The target is a DUF2442 domain-containing protein from the bacterium Thiodictyon, belonging to a family named for having no assigned function; the sequence shown may be one domain of a longer protein. The binder is an antibody Fv, a heavy variable domain (H:) paired with a light one (L:). Every structure and every binding outcome described here is computed by a model, not measured in a laboratory.

Target: MTGSVKGKAVHFDDRFLHVELEDGRIISTPMLWYTDLQSATMRELKNCVFICHGTGIEWPDLDYHLSIESMLAFHSERQAA

Starting binder: VH: QVQLQQSGPELVRPGASVKMSCKASGYDFTVPNMHWVKQRPGQALEWIGMIKPRTGTATLNQKFRGKATLNVDKSSNTAYMQLSSLTSEDSAVYYCARFRKSQGYWGQGTTLTVSS VL: DIQMTQSPASLSASVGETVTITCRASENHFSIYTWYQQKQGKSPQLLVYNERNSQEGVPSRFSGSGSGTQFSLKINSLQPEDFGGYFCQHKAQDWRTFGGGTKLEVK

Structure prediction before any mutation:
């Protein structure tokens, strides 16, 4: 029984981080929220892997990780104001 | 092939300052963050803080604000930690460490003895 | 500020026994947990990262498990070389927090 949000693919550009979910949805959050990612090279950004059974993303070269669920909560809280 | 070589043991008097080093090799020094960890004899590891080598920006555990100062020299691939106003509570082994998904790389440790 | 409670602090066991060491975080956060072994006078060595992914070269008798605020390291069929110190580490973005440690001694 899973209520977890699982990622399938990670994409990014200079404006957004995009995470494609296994259920077909795409979560997009501004790249400017992630200062550790913005200072990285494209090679470092592309070197990312899913962790925690697909519910998190890790960038090993950056010693940085992100909960996919936090993208929803963070985005929702900022917009709900 | 990743190696973190720390400076040798230090014996200092109370009230003094000490600066220790951690030289990195075998990887791009500017990419992973460098962490510092304290371990007193028979005690747990204690996270001091980390520094981002690319920007020189440091984040410190509140317990070490005013005690520890972190710096890097990108030209020599070396991280530095300075400890000030030393007391006997600062006597410990200090590690530099670089964390990565499948591997944790630690220096060999620098022993600091603060003795009157 | 997340606090880590590791138990037991000390454990005596015989070769061939199975032991479990537990860490609990003070808050229910998205959690990246790591286990280290530390022999006296040596730097820590990684055993398990992300609560269940063993480091390459680590014997299969070491396994991690858990979720939420609680996670465990299990060592099946202890060998003589397994005695020593064990620490959990919680990783949250820039921060690291260590458990208090477990000293595993031969009975």
């Amino acid at each position: 029984m899973t209520g977890s949000v699982k990622g399938k693919a990670v994409h990014f550009d200079d404006r957004f981080l995009h995470v494609e979910l296994e259920d077909g949805r795409i979560i997009s959050t501004p790249m400017l929220w992630y200062t550790d990612l913005q200072s990285a090279t494209m090679r470092e950004l592309k070197n990312c892997v899913f962790i925690c059974h697909g519910t998190g993303i890790e960038w090993p070269d950056l010693d940085y990780h992100l909960s996919i669920e936090s993208m929803l909560a963070f985005h929702s809280e900022r917009q709900a104001a | 092939q990743v190696q973190l070589q720390q400076s040798g043991p230090e014996l200092v008097r109370p009230g003094a300052s000490v600066k220790m080093s951690c030289k990195a090799s075998g990887y791009d020094f500017t990419v992973p963050n460098m962490h510092w960890v304290k371990q007193r004899p028979g005690q747990a590891l204690e996270w001091i803080g980390m520094i981002k080598p690319r920007t020189g920006t440091a984040t410190l555990n509140q317990k070490f604000r005013g005690k520890a100062t972190l710096n890097v020299d990108k030209s020599s691939n070396t991280a530095y930690m300075q400890l000030s106003s030393l007391t006997s509570e600062d006597s410990a082994v200090y590690y530099c460490a670089r964390f990565r998904k499948s591997q944790g790389y630690w220096g060999q440790g620098t022993t600091l003895t603060v003795s009157s | 500020d997340i606090q880590m409670t590791q138990s037991p602090a000390s454990l005596s066991a015989s070769v061939g026994e199975t032991v479990t060491i537990t860490c609990r975080a003070s808050e229910n956060h998205f959690s990246i947990y790591t286990w280290y072994q530390q022999k006296q006078g040596k730097s820590p060595q990684l055993l398990v990262y992300n609560e269940r992914n063993s480091q390459e070269g680590v014997p299969s008798r070491f396994s991690g498990s858990g979720s939420g605020t609680q996670f465990s390291l299990k060592i099946n069929s202890l060998q003589p070389e397994d005695f020593g110190g064990y620490f959990c580490q919680h990783k949250a973005q820039d921060w690291r927090t260590f458990g208090g440690g477990t000293k595993l001694e031969v009975k």

Residues are numbered sequentially along each chain; those prefixed H: or L: are the binder's, and those without a prefix are the target's. The site combines two characters. One is acidic, with Asp36 and Glu44 on helices, Asp61 also helical, and Glu58 and Asp63 on strands. The other is a less charged strand-and-loop patch around Ile51, Cys52, Gly56, His65 and Ser67. The starting binder meets the acids with H:Lys52 on Asp36, H:Arg54 on Glu44, L:Lys91 on Glu58 and Asp63, and L:Arg96 on Asp63. L:Phe30 and L:Ile32 cover the patch. One clash of character stands out: L:Asp94 sits close to Asp36, acid beside acid. This binder is the first incumbent.

The first mutant carries L:Ser31 to Ala, L:Lys91 to Val and L:Asp94 to Tyr, and it is predicted to bind more tightly than the incumbent, so it takes over that role. Val91 gives up the salt bridges to Glu58 and Asp63, keeping a hydrogen bond from its own backbone to His65. Tyr94 lies against Asp63 and bonds to it backbone to backbone. Ala31, like Ser31, makes only slight contact. Removing the like charge beside Asp36 plausibly helps, though the three mutations are not separated.

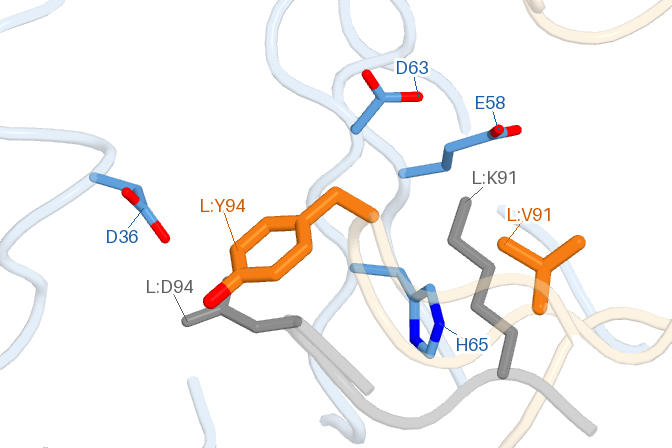
Close-up of L:Lys91 to Val and L:Asp94 to Tyr, with the old side chains in gray, the new ones in orange and the target's Asp36, Glu58, Asp63 and His65 in blue. Only one of the repeated predictions is pictured each time, with dashes for its possible hydrogen bonds; the text goes by what most predictions agree on, which may be fewer bonds.

Next come H:Val31 to Tyr, H:Arg100 to His and L:Phe30 to Leu. This mutant scores far below the incumbent, which stays. Before the change, H:Val31 touches Asp61, H:Arg100 forms a salt bridge with it, and L:Phe30 covers Ile51, Cys52, Gly56 and Ser67. The model finds no dependable placement for the mutant, so its new contacts cannot be read and the cause stays open.

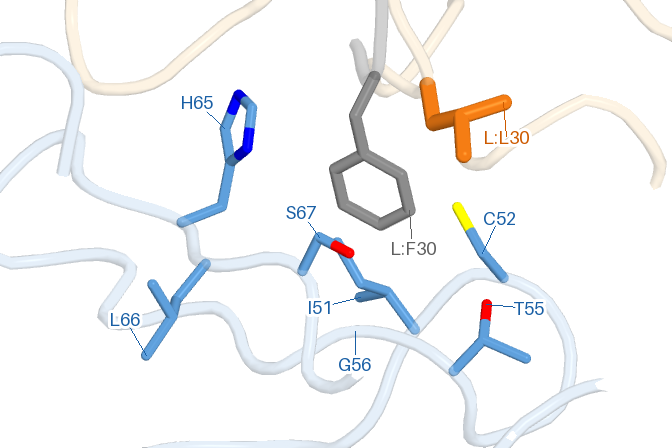
Close-up of L:Phe30 to Leu, the mutant laid onto the earlier design's pose, with the target's Ile51, Cys52, Thr55, Gly56, His65, Leu66 and Ser67.

With H:Val31 to Ser, H:Phe99 to Leu and L:Phe30 to Gln, binding is predicted to be weaker, and the incumbent is kept. The pose shifts. Ser31 hydrogen-bonds to Glu44 and to the backbone of Asp61, and H:Arg100 gains salt bridges to Glu58 and Asp63. Leu99 loses even the light contact Phe99 had. Gln30 bonds to Thr55 but no longer reaches Ile51 or Gly56, while L:Gln93 and L:Tyr94 lose bonds to His65 and Asp63. A polar side chain probably suits the patch less well than an aromatic one.

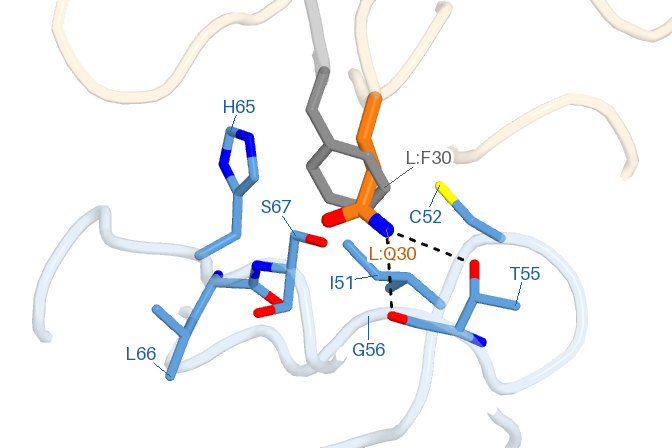
Close-up of L:Phe30 to Gln, with the target's Ile51, Cys52, Thr55, Gly56, His65, Leu66 and Ser67.

The mutations H:Val31 to Ala, H:Arg54 to Phe and L:Asn50 to Asp are predicted to diminish binding severely, and the incumbent stands. H:Arg54 holds Glu44 in a salt bridge, H:Val31 touches Asp61, and L:Asn50 rests against Ile51. Again no reliable pose emerges to show what replaces these contacts. Phe54 has no positive charge to offer Glu44, which may be part of the problem.

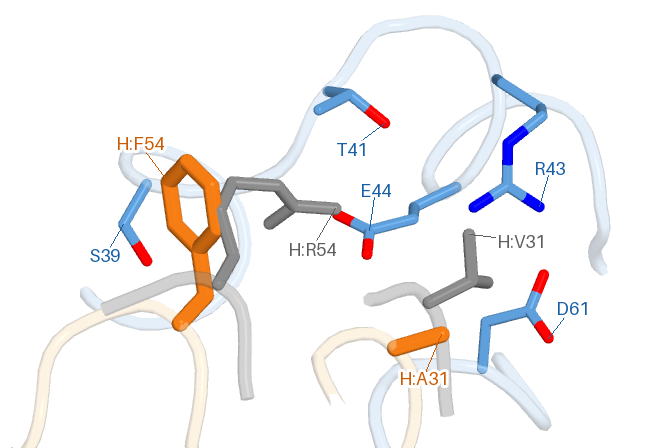
Close-up of H:Val31 to Ala and H:Arg54 to Phe, with the target's Ser39, Thr41, Arg43, Glu44 and Asp61.

H:Asn33 to Lys, H:Thr57 to Val and H:Arg100 to Ser together give a mutant that scores above the incumbent and replaces it. Lys33 keeps its place against Asp63, bonds to that residue's backbone and adds a salt bridge to Asp36. Ser100 gives up Arg100's salt bridge to Asp61 and lies against Asp63; position 57 has no steady contact either way. The pose also shifts, bringing H:Arg54 onto Ser39 and costing L:Arg52 its bond to His53. The new positive charge facing Asp36 is a likely contributor.

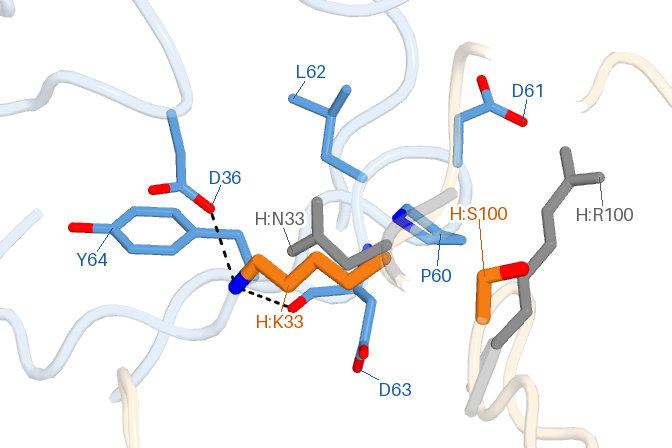
Close-up of H:Asn33 to Lys and H:Arg100 to Ser, the old binder laid onto the new pose, with the target's Asp36, Pro60, Asp61, Leu62, Asp63 and Tyr64.

The pair H:Val31 to Ile and H:Pro32 to Thr is predicted to bind more weakly, so nothing is carried forward. Ile31 rests on Glu44 and Asp61 just as Val31 does. Thr32 grazes Asp61, as Pro32 does, and also Leu62 and Asp63. These contacts do not account for the drop.

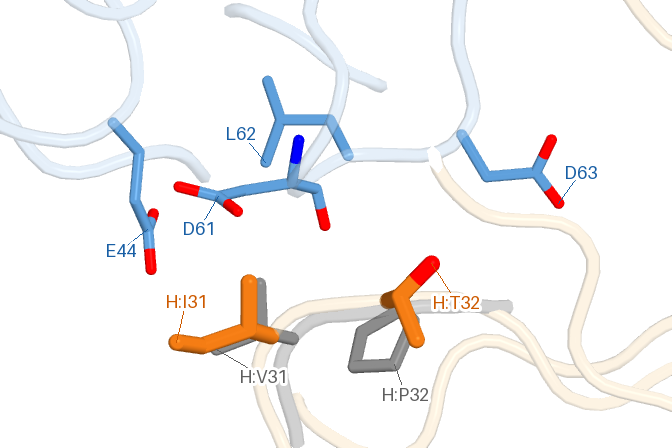
Close-up of H:Val31 to Ile and H:Pro32 to Thr, with the target's Glu44, Asp61, Leu62 and Asp63.

A mutant with H:Val31 to Ser, H:Thr55 to Arg and L:Arg52 to Asp scores level with the incumbent, which keeps its place. Ser31 hydrogen-bonds to Glu44 and still touches Asp61. Arg55 grazes Ser39 much as Thr55 does, and Asp52 only brushes His53. Elsewhere, L:Tyr94 gains a bond to Asp36 while H:Lys52 loses one to Thr35, so small gains and losses may simply balance.

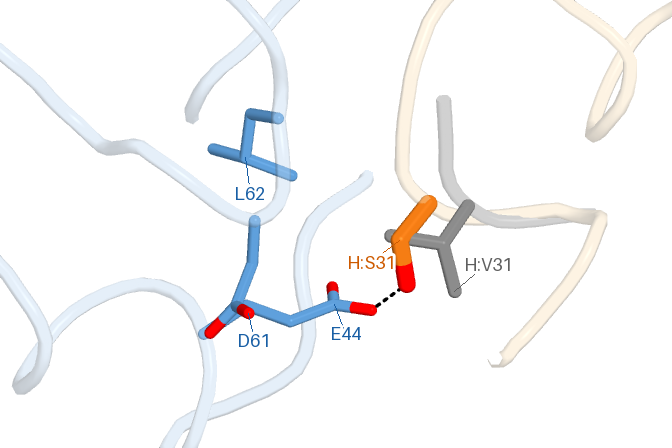
Close-up of H:Val31 to Ser, with the target's Glu44, Asp61 and Leu62.

H:Ser102 to His and L:Phe30 to Lys are predicted to diminish binding, leaving the incumbent in place. His102 keeps the hydrogen bond to Glu58 and adds contact with it. Lys30, however, abandons the whole patch that Phe30 covers, from Ile51 to Ser67, for a salt bridge with Glu69. One new charge pair probably does not repay the lost nonpolar contact.

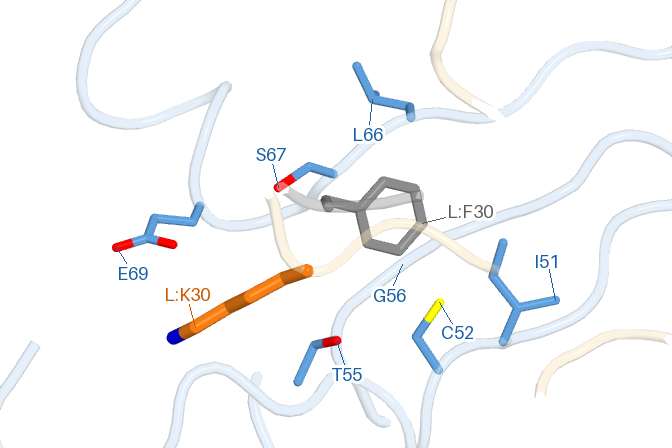
Close-up of L:Phe30 to Lys, with the target's Ile51, Cys52, Thr55, Gly56, Leu66, Ser67 and Glu69.

Combining H:Val31 to Ser, H:Pro32 to Gly and L:Phe30 to Leu yields a mutant predicted to bind more tightly, and it becomes the incumbent. Ser31 only grazes Glu44 and Asp61. Gly32 forms a backbone-to-backbone hydrogen bond with Asp61, where Pro32 had only a light touch. Leu30 stays on Cys52, Gly56 and Ser67 but leaves Ile51, His65 and Leu66. Glycine's lack of a side chain may make the close backbone contact easier; the mutations are not tested apart.

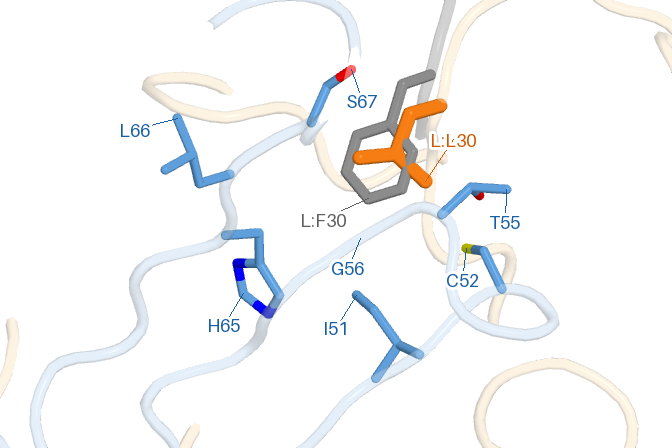
Close-up of L:Phe30 to Leu, with the target's Ile51, Cys52, Thr55, Gly56, His65, Leu66 and Ser67.

For H:Gly32 to Met, H:Arg54 to Lys and L:Arg96 to Lys, the score falls far below the incumbent's, and all three are dropped. Met32 lies against Asp61 but loses the backbone bond. Lys54 still bonds to the backbone of Ser39, yet its salt bridge to Glu44 is gone. Lys96 preserves the one to Asp63. The loss of charge pairing at Glu44 is a plausible cost, even with a positive side chain still at position 54.

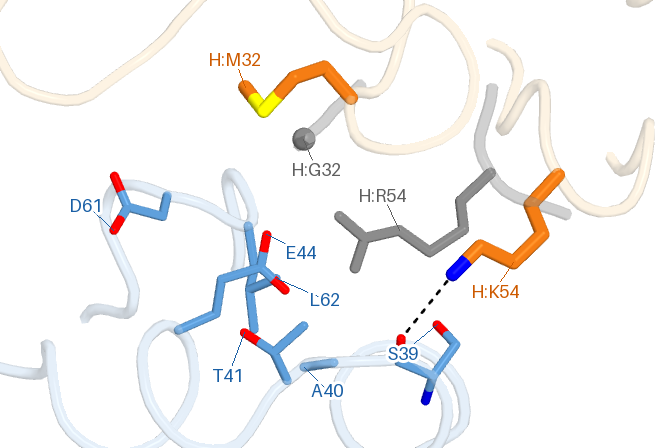
Close-up of H:Arg54 to Lys and H:Gly32 to Met, with the target's Ser39, Ala40, Thr41, Glu44, Asp61 and Leu62.

H:Gly32 to Lys, H:Arg54 to Pro and L:Tyr49 to Lys are likewise tried together. Binding is predicted to be much weaker, and the incumbent remains. Lys32 forms a salt bridge with Glu44 and bonds to the backbone of Asp61, while Lys49 pairs with Glu58, where Tyr49 has a hydrogen bond and surface contact. Pro54 touches nothing steadily. Proline cannot replace arginine's charge, and the new lysines apparently do not compensate.

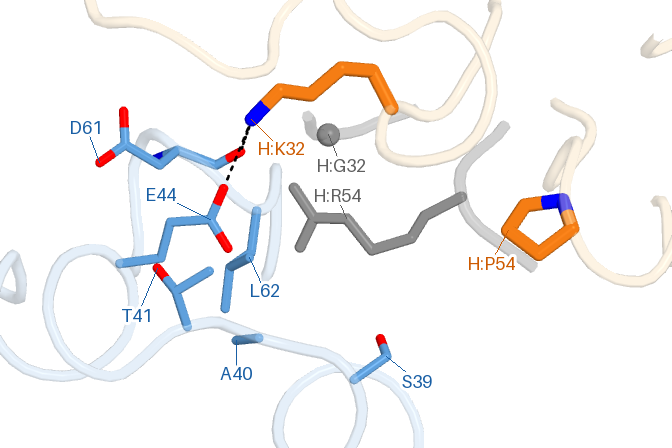
Close-up of H:Gly32 to Lys and H:Arg54 to Pro, with the target's Ser39, Ala40, Thr41, Glu44, Asp61 and Leu62.

The double mutant H:Gly32 to Asn, L:Tyr94 to Met is predicted to lose a great deal of binding, so the incumbent holds. L:Tyr94 lies on Tyr64 and Arg78 and hydrogen-bonds to the backbone of Arg78; Met94 has no steady contact at all. Asn32 also loses the backbone bond to Asp61. Methionine lacks tyrosine's aromatic ring and hydroxyl, which may explain part of the fall.

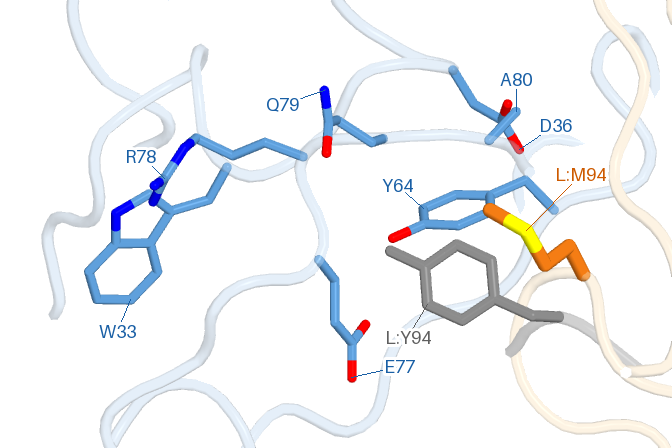
Close-up of L:Tyr94 to Met, with the target's Trp33, Asp36, Tyr64, Glu77, Arg78, Gln79 and Ala80.

H:Ser31 to Glu with L:Arg96 to Leu leaves the predicted binding about where it was, and the incumbent is retained. Glu31 forms a salt bridge with Arg43 but also sits near the like-charged Glu44. Leu96 makes no steady contact, so the salt bridge from L:Arg96 to Asp63 disappears. Favorable and unfavorable charge effects may offset one another here.

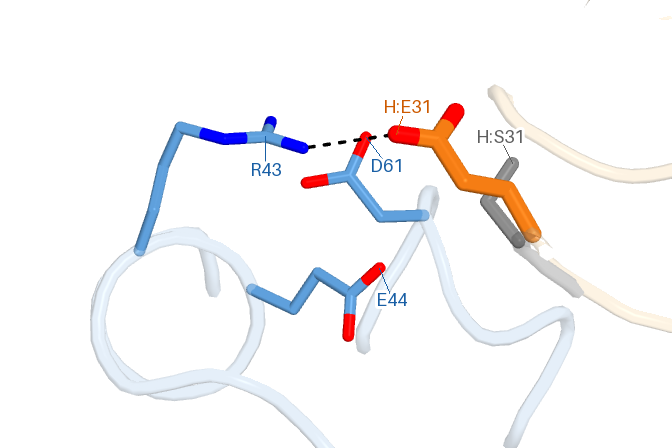
Close-up of H:Ser31 to Glu, with the target's Arg43, Glu44 and Asp61.

L:Ile32 to Phe and L:Gln93 to Glu form the next mutant, which scores above the incumbent and succeeds it. Phe32 remains on Ile51 and His65 and reaches Cys52 too. Glu93 keeps Gln93's hydrogen bond and contact with Tyr64 while adding a salt bridge to Arg78. That opposite-charge pairing is a reasonable source of the gain, although Phe32 may share in it.

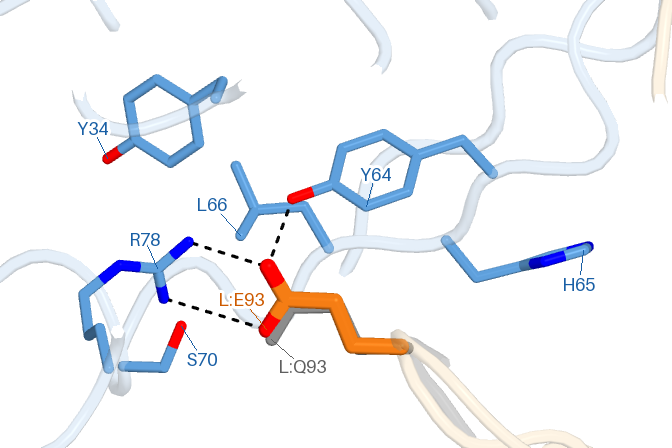
Close-up of L:Gln93 to Glu, with the target's Tyr34, Tyr64, His65, Leu66, Ser70 and Arg78.

H:Thr55 to Arg, H:Lys101 to Pro and L:Arg52 to Asp make a mutant predicted to bind far more weakly, and the incumbent is unchanged. Pro101 rests against Glu58, but the salt bridge from H:Lys101 to Asp61 is lost. Arg55 settles on Ser39, Asp52 finds no steady contact, and L:Leu30 slides from Cys52, Gly56 and Ser67 to Ser70. Losing the positive charge opposite Asp61 is a likely part of the cost.

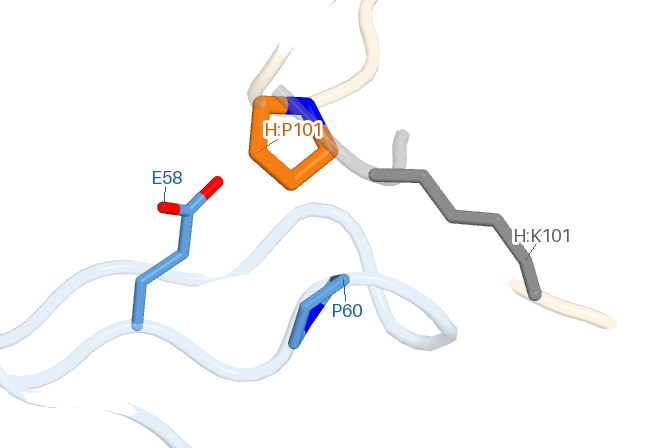
Close-up of H:Lys101 to Pro, the old binder laid onto the new pose, with the target's Glu58 and Pro60.

H:Lys33 to Arg, H:Phe99 to Met and L:Leu30 to Asn are introduced together, and the mutant scores far below the incumbent. Arg33 reproduces Lys33's contacts with Asp36 and Asp63, and Met99 grazes Asp63 as Phe99 does. Asn30 keeps Ser67 but loses Cys52 and Gly56, and H:Lys101 loses its salt bridge to Asp61. The polar asparagine probably suits the patch less well than leucine.

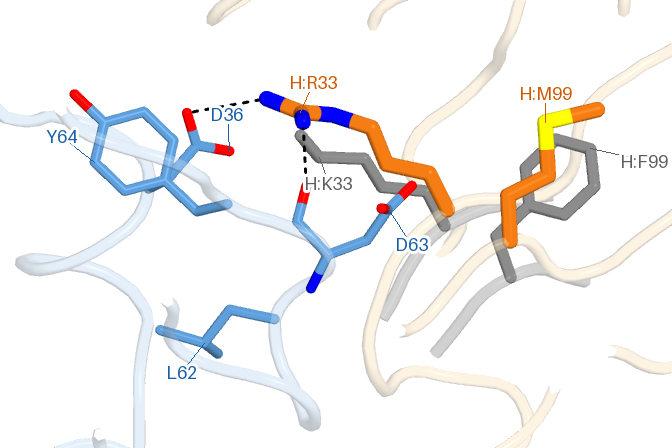
Close-up of H:Lys33 to Arg and H:Phe99 to Met, with the target's Asp36, Leu62, Asp63 and Tyr64.

The overall best is therefore the mutant that introduced L:Phe32 and L:Glu93, which is predicted to bind far more tightly than the starting binder.

Best design: VH: QVQLQQSGPELVRPGASVKMSCKASGYDFTSGKMHWVKQRPGQALEWIGMIKPRTGVATLNQKFRGKATLNVDKSSNTAYMQLSSLTSEDSAVYYCARFSKSQGYWGQGTTLTVSS VL: DIQMTQSPASLSASVGETVTITCRASENHLAFYTWYQQKQGKSPQLLVYNERNSQEGVPSRFSGSGSGTQFSLKINSLQPEDFGGYFCQHVAEYWRTFGGGTKLEVK

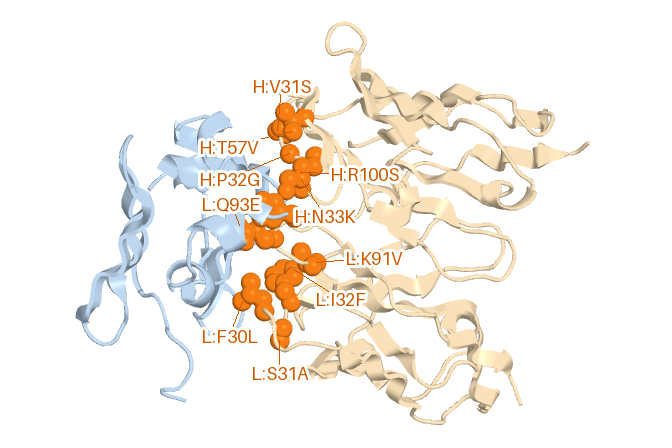
The whole complex of the best design, with the target in pale blue, the binder in pale orange and the side chains that differ from the start as orange spheres.

What this target wants, as far as the predictions show, is positive charge on its acids and nonpolar cover on its strand-and-loop patch. H:Lys33 and H:Lys52 pair with Asp36, H:Arg54 with Glu44, and H:Lys101 with Asp61. The predictions favor keeping arginine at H:54, since phenylalanine, lysine and proline all accompany large losses, though never alone. L:Arg96 pairs with Asp63, but its replacement by leucine comes without a clear net loss, so its importance is uncertain.

At H:32, glycine is favored for its backbone bond to Asp61; methionine, lysine and asparagine all appear in much weaker mutants, again with other mutations. H:31 seems tolerant, as serine and glutamate both occur in mutants that hold level.

On the light chain, position 30 favors a nonpolar side chain: glutamine, lysine and asparagine each coincide with a loss, while leucine appears in one gain and one large loss. Phenylalanine at L:32 extends the same cover. Tyrosine at L:94 suits Tyr64, and glutamate at L:93 suits Arg78, a rare basic spot where a negative charge is useful. Elsewhere, the predictions advise against acids facing Asp36 or Glu44, against polar side chains over the patch, and against trading an established salt bridge for a new one at the edge. H:Asp28 still sits close to Glu44 in the best design, a like-charge contact that no mutant here has tested directly.